A binder for this PqqD family protein from Eubacteriales faces a mixed surface, where greasy and aromatic side chains lie among charged and polar ones on helices, strands and a loop. It has to cover the former without stranding the latter away from water.

Target sequence: MDDRIHFRRNPDYIYREVAGEAVLVPTGKEAETFFGIASLNATGAFLWKALEKERSFRELQEMFAREYELEEAQSFQDVTEFLETALSRNLVLRC

The binder is a nanobody, numbered sequentially along its chain, and starts as: EVQLVESGGGLVQAGGSLRLSCVASGIDVEDYVLAWYRQPPGNERDWVATIDDDRTAYADSVKGRFTVSRDNAKNTLYLQMNSLEPEDTATYYCWDIYNPIWGQGTLVTVSS

The predicted pose of the binder on its target:
């Protein structure tokens, strides 16, 4: 039985590259309340793209560690901080 | 409603130990990815540790001194802090990666 919590993109944000920077642009209802864009660094952009499918923390952490050839502690820290920020700003949703 | 309530902070001498508790309601701690953060006075919140199932990871500054654990029967996350240093002075928060709400935290003051 898989009881792991999964994460997914908020569908009201779209990904764009503007002047070489990865950004999330609010659309729909989010555009009515959030008057700006969310900048992503390269690792945040990777994690956002990985969430095209619903994924658990373990899946994100393992994909991230593999992509950047990171030690376990660094990948835990980076994915934890990404999710903390993305969930608090409603860019990523739990499921 | 999800709630996380931190406790166990206090004043301790350098070299001492404390155990912090984070009692959860509205979630089962065994099913969630949980983390400890700390906010030193006048500074930003820093990551301390994360626990996912039986996997744990720690910030370099606390590795070997701090241990995170869970008691699923009590629905509680613990942070065991040994060999405390004045630089560990901070308000400590537990955080549910699934629910991005911060509590009041528990203050730890380490005197030299």
């Amino acid at each position: 039985m898989d009881d792991r919590i999964h994460f997914r993109r908020n569908p009201d944000y779209i990904y764009r590259e503007v002047a070489g920077e990865a950004v999330l642009v609010p659309t729909g209802k989010e555009a009515e309340t959030f008057f700006g864009i969310a900048s992503l660094n390269a690792t945040g952009a990777f994690l956002w793209k990985a969430l095209e499918k619903e994924r658990s923390f373990r899946e994100l952490q393992e994909m991230f560690a593999r992509e950047y050839e990171l030690e376990e502690a660094q990948s835990f820290q980076d994915v934890t901080e990404f999710l903390e920020t993305a969930l608090s700003r409603n860019l990523v949703l739990r499921c | 409603e999800v709630q996380l309530v931190e406790s166990g902070g206090g004043l301790v001498q350098a070299g001492g130990s404390l155990r912090l508790s984070c009692v959860a309601s509205g979630i089962d701690v065994e099913d969630y990815v949980l983390a400890w953060y700390r906010q030193p006075p006048g500074n930003e919140r820093d990551w301390v540790a994360t626990i996912d199932d039986d996997r744990t990871a720690y910030a370099d500054s606390v590795k070997g001194r701090f241990t995170v654990s869970r008691d699923n029967a009590k629905n509680t996350l613990y942070l065991q802090m040994n060999s405390l240093e004045p630089e560990d002075t901070a308000t400590y928060y537990c955080w549910d990666i699934y629910n991005p709400i911060w509590g009041q935290g528990t203050l730890v003051t380490v005197s030299s």

All structures here are computed, and so is every verdict on whether binding rises, falls or holds. Each variant is built on and compared with the baseline, the best design so far. The starting design has no reliably modelled pose.

## Variant 1: all three loops

What does Asp31Val/Asp52Asn/Ile97Val do to the starting design?

The variant is predicted to bind far more tightly and becomes the baseline. In the pose that emerges, Asn52 lies against target Phe57, Val97 nestles among target Ile5, Phe7 and Leu87, and Val31 has no consistent partner. Shedding negative charge and trimming position 97 may suit these hydrophobic surfaces, but the credit cannot be divided.

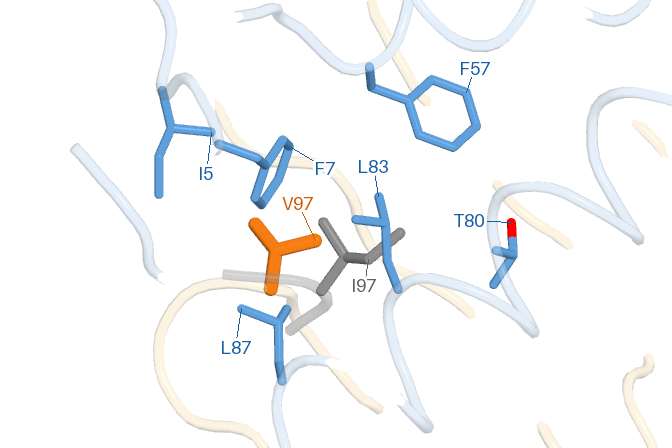
Ile97Val near target Ile5, Phe7 and Leu87, with the old side chain gray, the new one orange and target residues blue. In every panel, a dashed line is a polar contact in that particular model; the text follows the consensus of the predictions, so the two can differ.

## Variant 2: CDR2 and CDR3

How does Thr50Asn/Val97Ile/Tyr98Phe fare?

It underperforms badly in silico, and no reliable pose remains. Thr50 had touched target Phe57 and Phe76 while hydrogen-bonding to target Thr80, a dual role that suits its methyl and hydroxyl. Isoleucine may crowd Val97's niche. Tyr98 bonded to target Arg94 through the backbone, which phenylalanine could also do in principle.

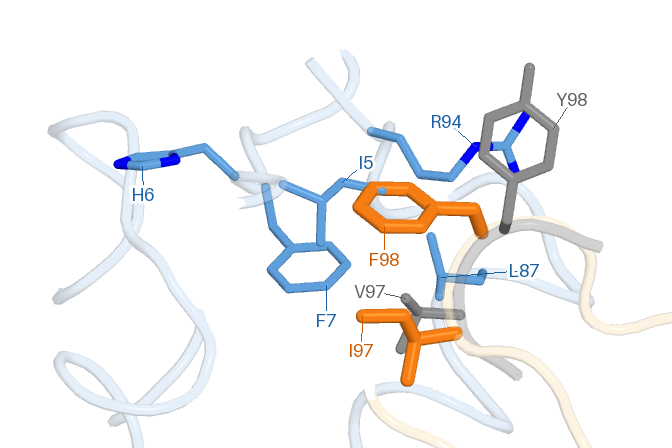
Val97Ile and Tyr98Phe overlaid on the baseline pose, near target Ile5, Phe7, Leu87 and Arg94.

## Variant 3: position 55

What follows from Arg55Asn in CDR2?

Predicted binding is weaker. Arg55 sits close to the like-charged target Arg58, yet it packs against that residue and target Phe76 and hydrogen-bonds to target Gln61. Asn55 keeps only Phe76, so arginine's reach seems to outweigh any repulsion.

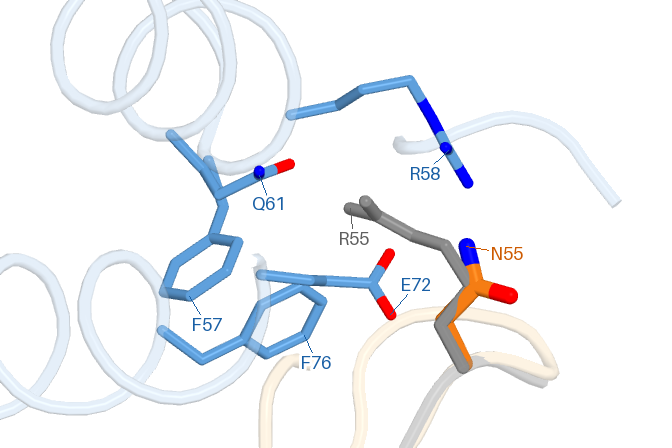
Arg55Asn near target Arg58, Gln61 and Phe76.

## Variant 4: position 57

What is the effect of Ala57Phe in CDR2?

It is predicted to be severely damaging. The methyl of Ala57 rests against target Ala73 and Phe76, whereas the variant has no dependable pose. The gap is probably too narrow for a ring.

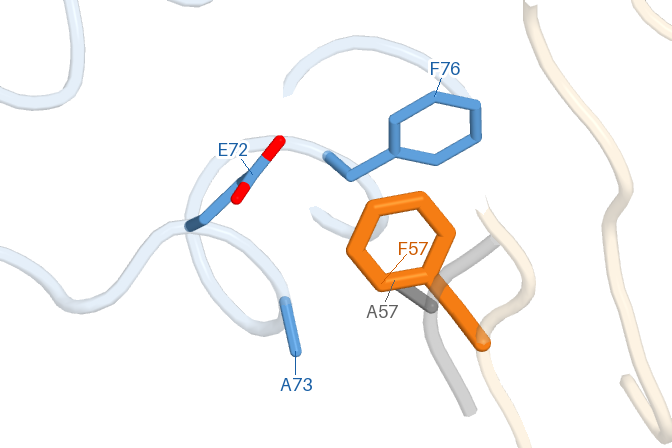
Ala57Phe near target Glu72, Ala73 and Phe76.

## Variant 5: position 55

How does Arg55Ser compare with the baseline?

It is inferior by the score. Like asparagine, serine retains target Phe76 but loses target Arg58 and Gln61, which supports the idea that length matters here.

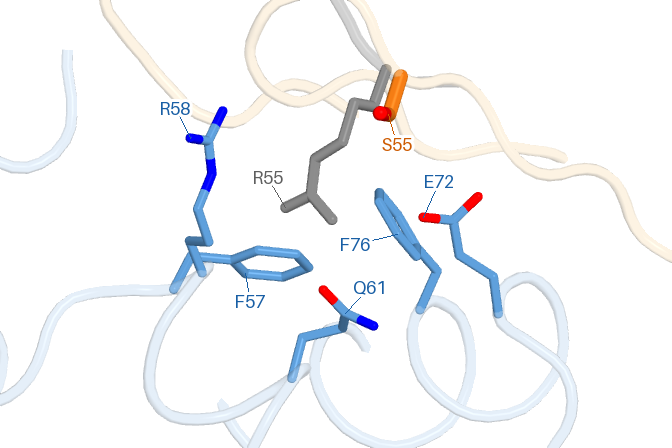
Arg55Ser near target Arg58, Gln61 and Phe76.

## Variant 6: CDR2 and CDR3

What happens with Asn52Trp/Trp95His/Pro100Asp?

Predicted binding is much weaker, with no trustworthy pose. Trp95 had spread across target Thr80, Leu83 and Glu84, which histidine's smaller ring would struggle to cover. Aspartate brings charge where Pro100 met target Leu87, and tryptophan adds bulk where Asn52 met target Phe57. Any of these could be responsible.

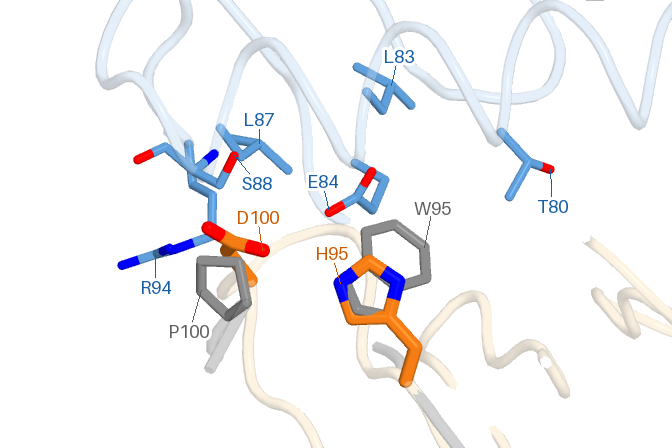
Trp95His and Pro100Asp overlaid on the baseline pose, near target Thr80, Leu83, Glu84 and Leu87.

## Variant 7: position 57

What does Ala57Lys do?

The variant is far inferior by the score and has no reliable pose. Lysine might be expected to pair with nearby target Glu72, but it fares as phenylalanine does. Size is the likely shared problem in alanine's snug spot against target Ala73 and Phe76.

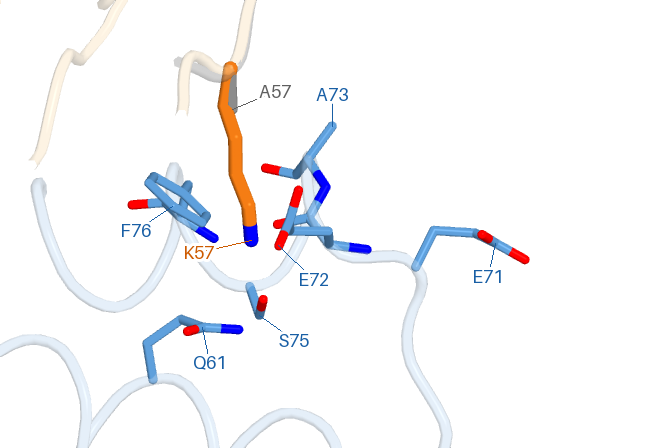
Ala57Lys overlaid on the baseline pose, near target Glu72, Ala73 and Phe76.

## Variant 8: all three loops

How does Val33Ile/Arg55Gln/Val97Ile perform?

It underperforms heavily in silico, leaving the pose uncertain. Each isoleucine adds a carbon to a valine that already touches the target, Val33 at Phe57 and Val97 at Ile5, Phe7 and Leu87. Crowding is plausible, though glutamine also gives up Arg55's reach.

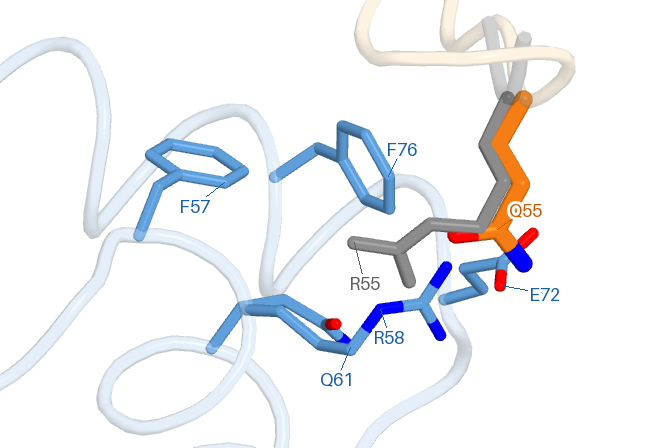
Arg55Gln overlaid on the baseline pose, near target Arg58, Gln61 and Phe76.

## Variant 9: position 100

What comes of Pro100Gly in CDR3?

The design is predicted to bind much more weakly. Pro100 leaned on target Leu87, while glycine makes no lasting contact. The binder's Val97 also trades target Ile5 and Leu87 for Leu83, suggesting that a more flexible loop slips out of position.

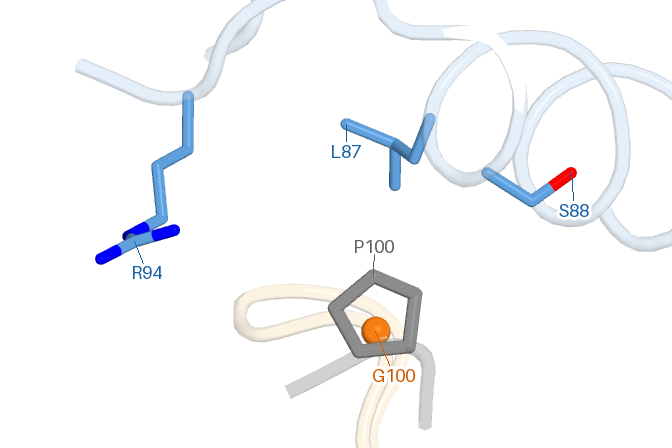
Pro100Gly near target Leu87, Ser88 and Arg94.

## Variant 10: position 52

What is the result of Asn52Val in CDR2?

It underperforms in silico. The nanobody adopts a different pose, with Val52 against target Ile14, Arg16 and Val25, whereas Asn52 touched Phe57. A more hydrophobic side chain therefore need not strengthen the contact it inherits.

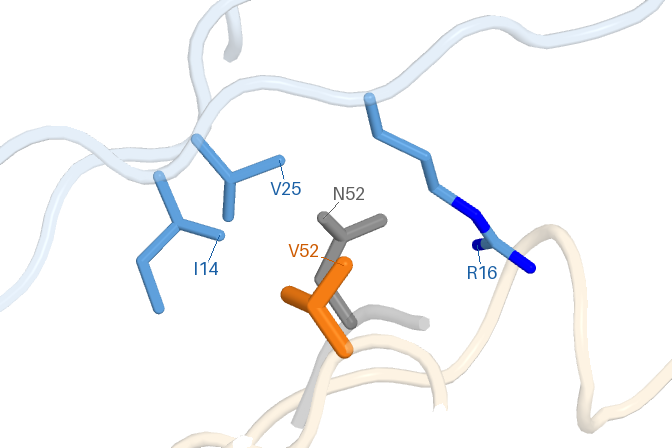
Asn52Val near target Ile14, Arg16 and Val25, with the baseline binder overlaid on the variant's pose.

## Variant 11: position 100

How does Pro100Val fare?

It is predicted to bind more tightly and becomes the baseline. Valine keeps proline's contact with target Leu87 and also reaches target Ser88. Its branched side chain probably covers more of this helix and, unlike glycine, still restrains the backbone.

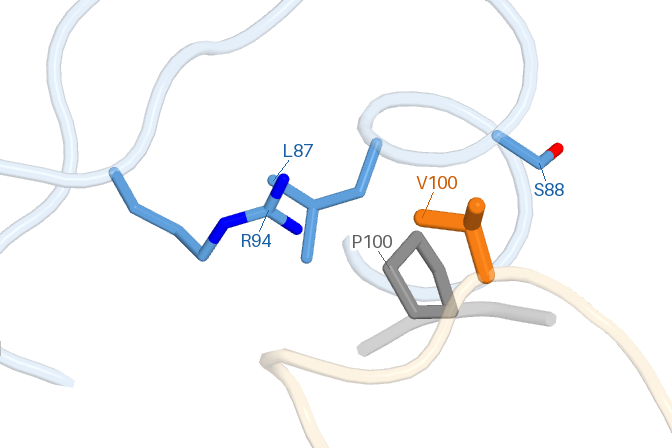
Pro100Val near target Leu87, Ser88 and Arg94.

## Variant 12: all three loops

What does Val31Asp/Asn52Val/Val97Ile do?

The combination is predicted to be highly damaging, and no credible pose is found. Val31 only grazed target Arg4, while Asn52 met target Phe57. Val97 both filled its hydrophobic niche and made a backbone hydrogen bond to target Arg94. Asn52Val is already unfavorable alone, and restoring the original residues at 31 and 97 may add to the loss.

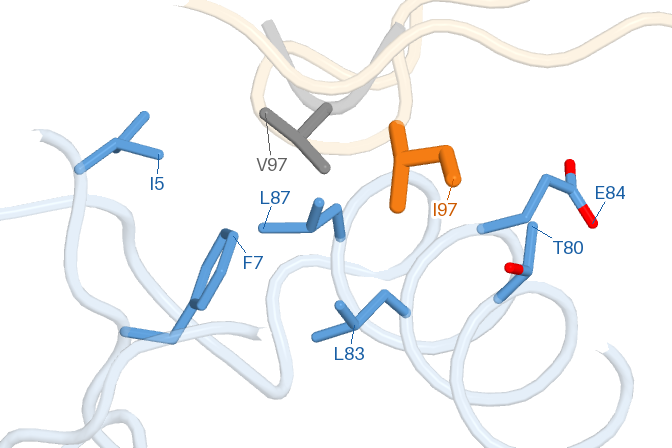
Val97Ile overlaid on the baseline pose, near target Ile5, Phe7 and Leu87.

## Variant 13: CDR2 and CDR3

How does Arg55Gln/Ala57Val/Tyr98Trp compare?

By the score it is far inferior, with no settled pose. Arg55's link to target Gln61 is put at risk, and a larger ring replaces Tyr98 against target Arg94. Even valine may overfill Ala57's space beside target Ala73 and Phe76, although this variant cannot isolate that.

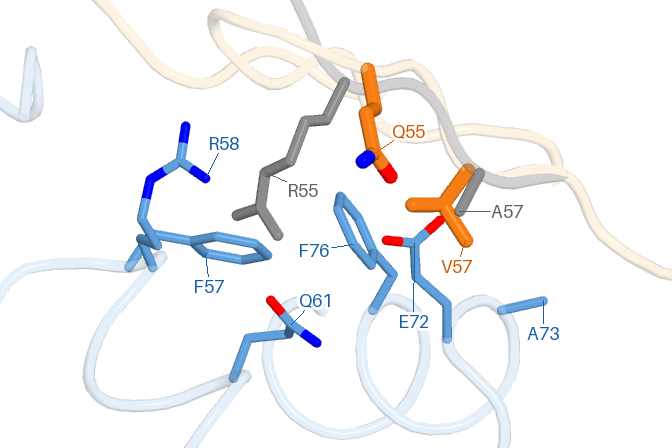
Arg55Gln and Ala57Val overlaid on the baseline pose, near target Arg58, Gln61, Ala73 and Phe76.

## Variant 14: CDR2 and CDR3

What follows from Thr50Val/Asp53Asn/Tyr98Gln?

Predicted binding drops sharply, and the pose becomes unreliable. Valine has threonine's shape but lacks a hydroxyl to offer target Thr80. Asparagine cannot form Asp53's salt bridge with target Arg58, and glutamine has no ring to lay against target Arg94. Their separate costs are unknown.

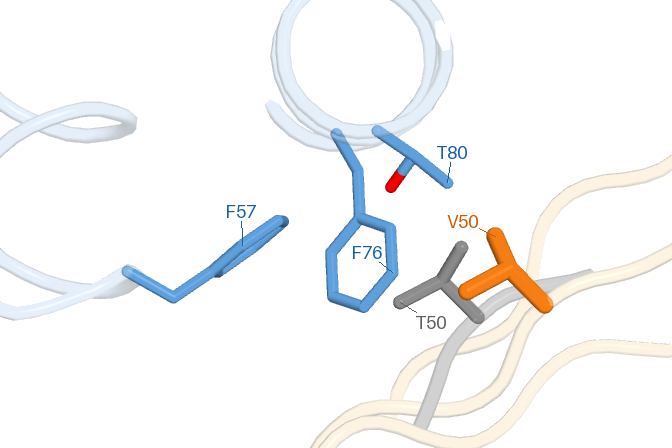
Thr50Val near target Phe57, Phe76 and Thr80.

## Variant 15: all three loops

What happens with Val33Tyr/Arg55Trp/Val97Lys?

The variant is predicted to bind far more weakly and lacks a dependable pose. Lysine would push a charge among target Ile5, Phe7 and Leu87. Tyrosine is much bulkier than the valine beside target Phe57, and rigid tryptophan is unlikely to mimic Arg55's reach to target Gln61.

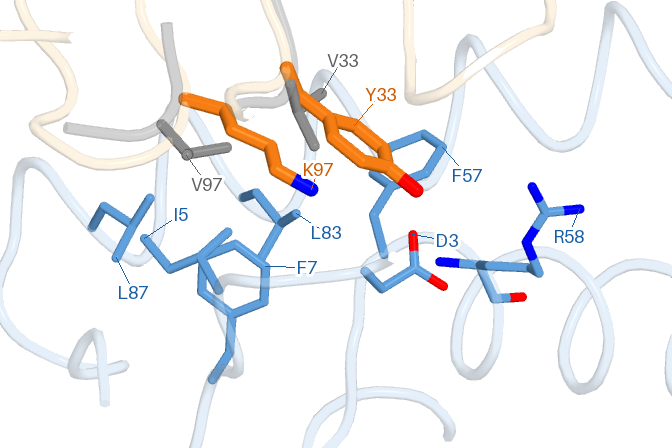
Val97Lys and Val33Tyr overlaid on the baseline pose, near target Ile5, Phe7, Phe57 and Leu87.

## Variant 16: position 52

How does Asn52Val perform now that the binder carries Val100?

Again it is inferior by the score. The pose changes as before, and position 52 leaves target Phe57 for Ile14, Arg16 and Val25. Valine may favor this competing hydrophobic patch whether position 100 holds proline or valine.

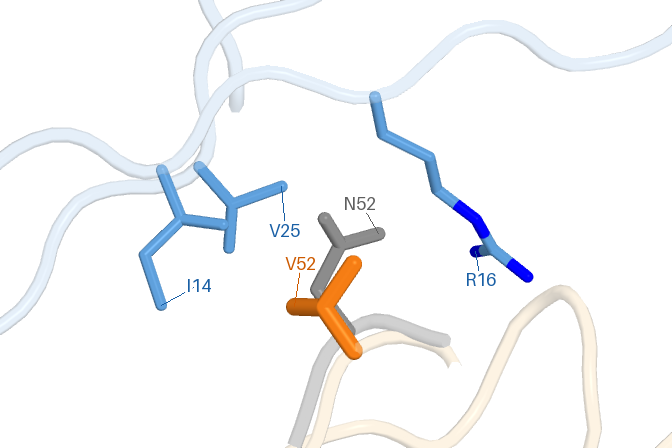
Asn52Val near target Ile14, Arg16 and Val25, with the baseline binder superimposed on the variant's pose.

## Variant 17: position 32

What is the effect of Tyr32Asn in CDR1?

It outperforms the baseline in silico and is kept. Tyr32 touched target Ile5, whereas Asn32 has no regular partner, so its own contacts do not explain the gain. The binder's Tyr98 now meets Ile5, and Asp53 pairs with target Arg4, perhaps because the loops have room to resettle.

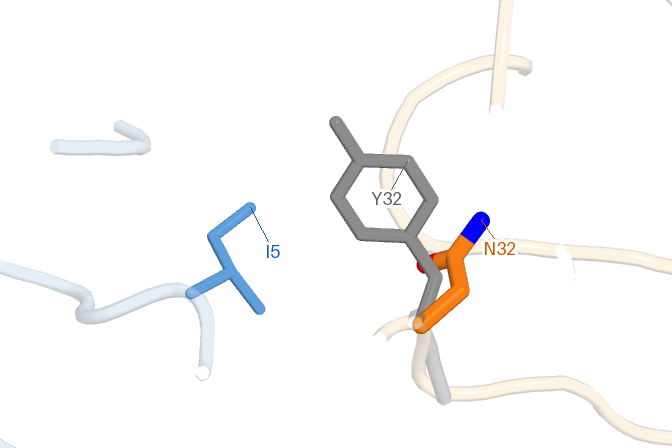
Tyr32Asn near target Ile5.

## What the target wants

The best design overall carries Asp31Val/Tyr32Asn/Asp52Asn/Ile97Val/Pro100Val. It has a confidently modelled interface and is predicted to bind far more tightly than the start.

Final sequence: EVQLVESGGGLVQAGGSLRLSCVASGIDVEVNVLAWYRQPPGNERDWVATINDDRTAYADSVKGRFTVSRDNAKNTLYLQMNSLEPEDTATYYCWDVYNVIWGQGTLVTVSS

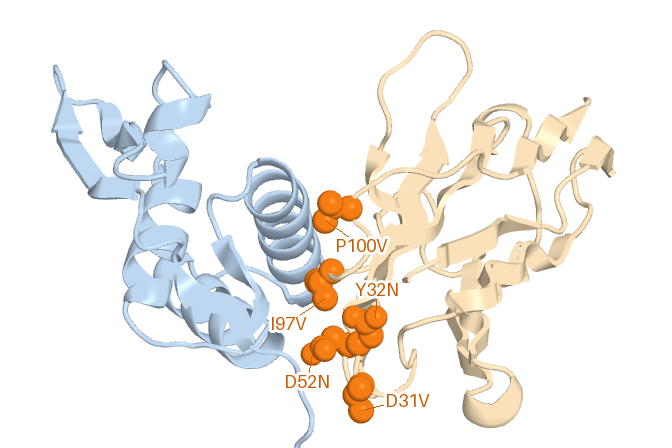
The final complex, with the target pale blue, the binder pale orange and side chains that differ from the start as orange spheres.

The predictions favor compact side chains against the target's hydrophobic patches. The binder's Val33, Thr50 and Asn52 gather on target Phe57, Ala57 fits against target Ala73 and Phe76, and Val97 sits among target Ile5, Phe7 and Leu87. Position 100 does best with valine, which finally rests on target Ser88.

Aromatic residues cover broader surfaces. Trp95 spans target Thr80, Leu83 and Glu84, and Tyr98 meets target Ile5 and Arg94. The untested framework residues Tyr37, Trp47 and Trp102 line the target helix from Phe76 to Glu84. Polar links run from Thr50 to target Thr80, long Arg55 to target Gln61, acidic Asp53 to target Arg4, and Val97's backbone to target Arg94.

On the binder, single replacements argue against bulk at 57, a short side chain at 55, valine at 52 and glycine at 100, and they favor asparagine over tyrosine at 32. Enlarging 33 or 97 and altering 50, 53, 95 or 98 also look unfavorable in the predictions, though only combined replacements support that caution.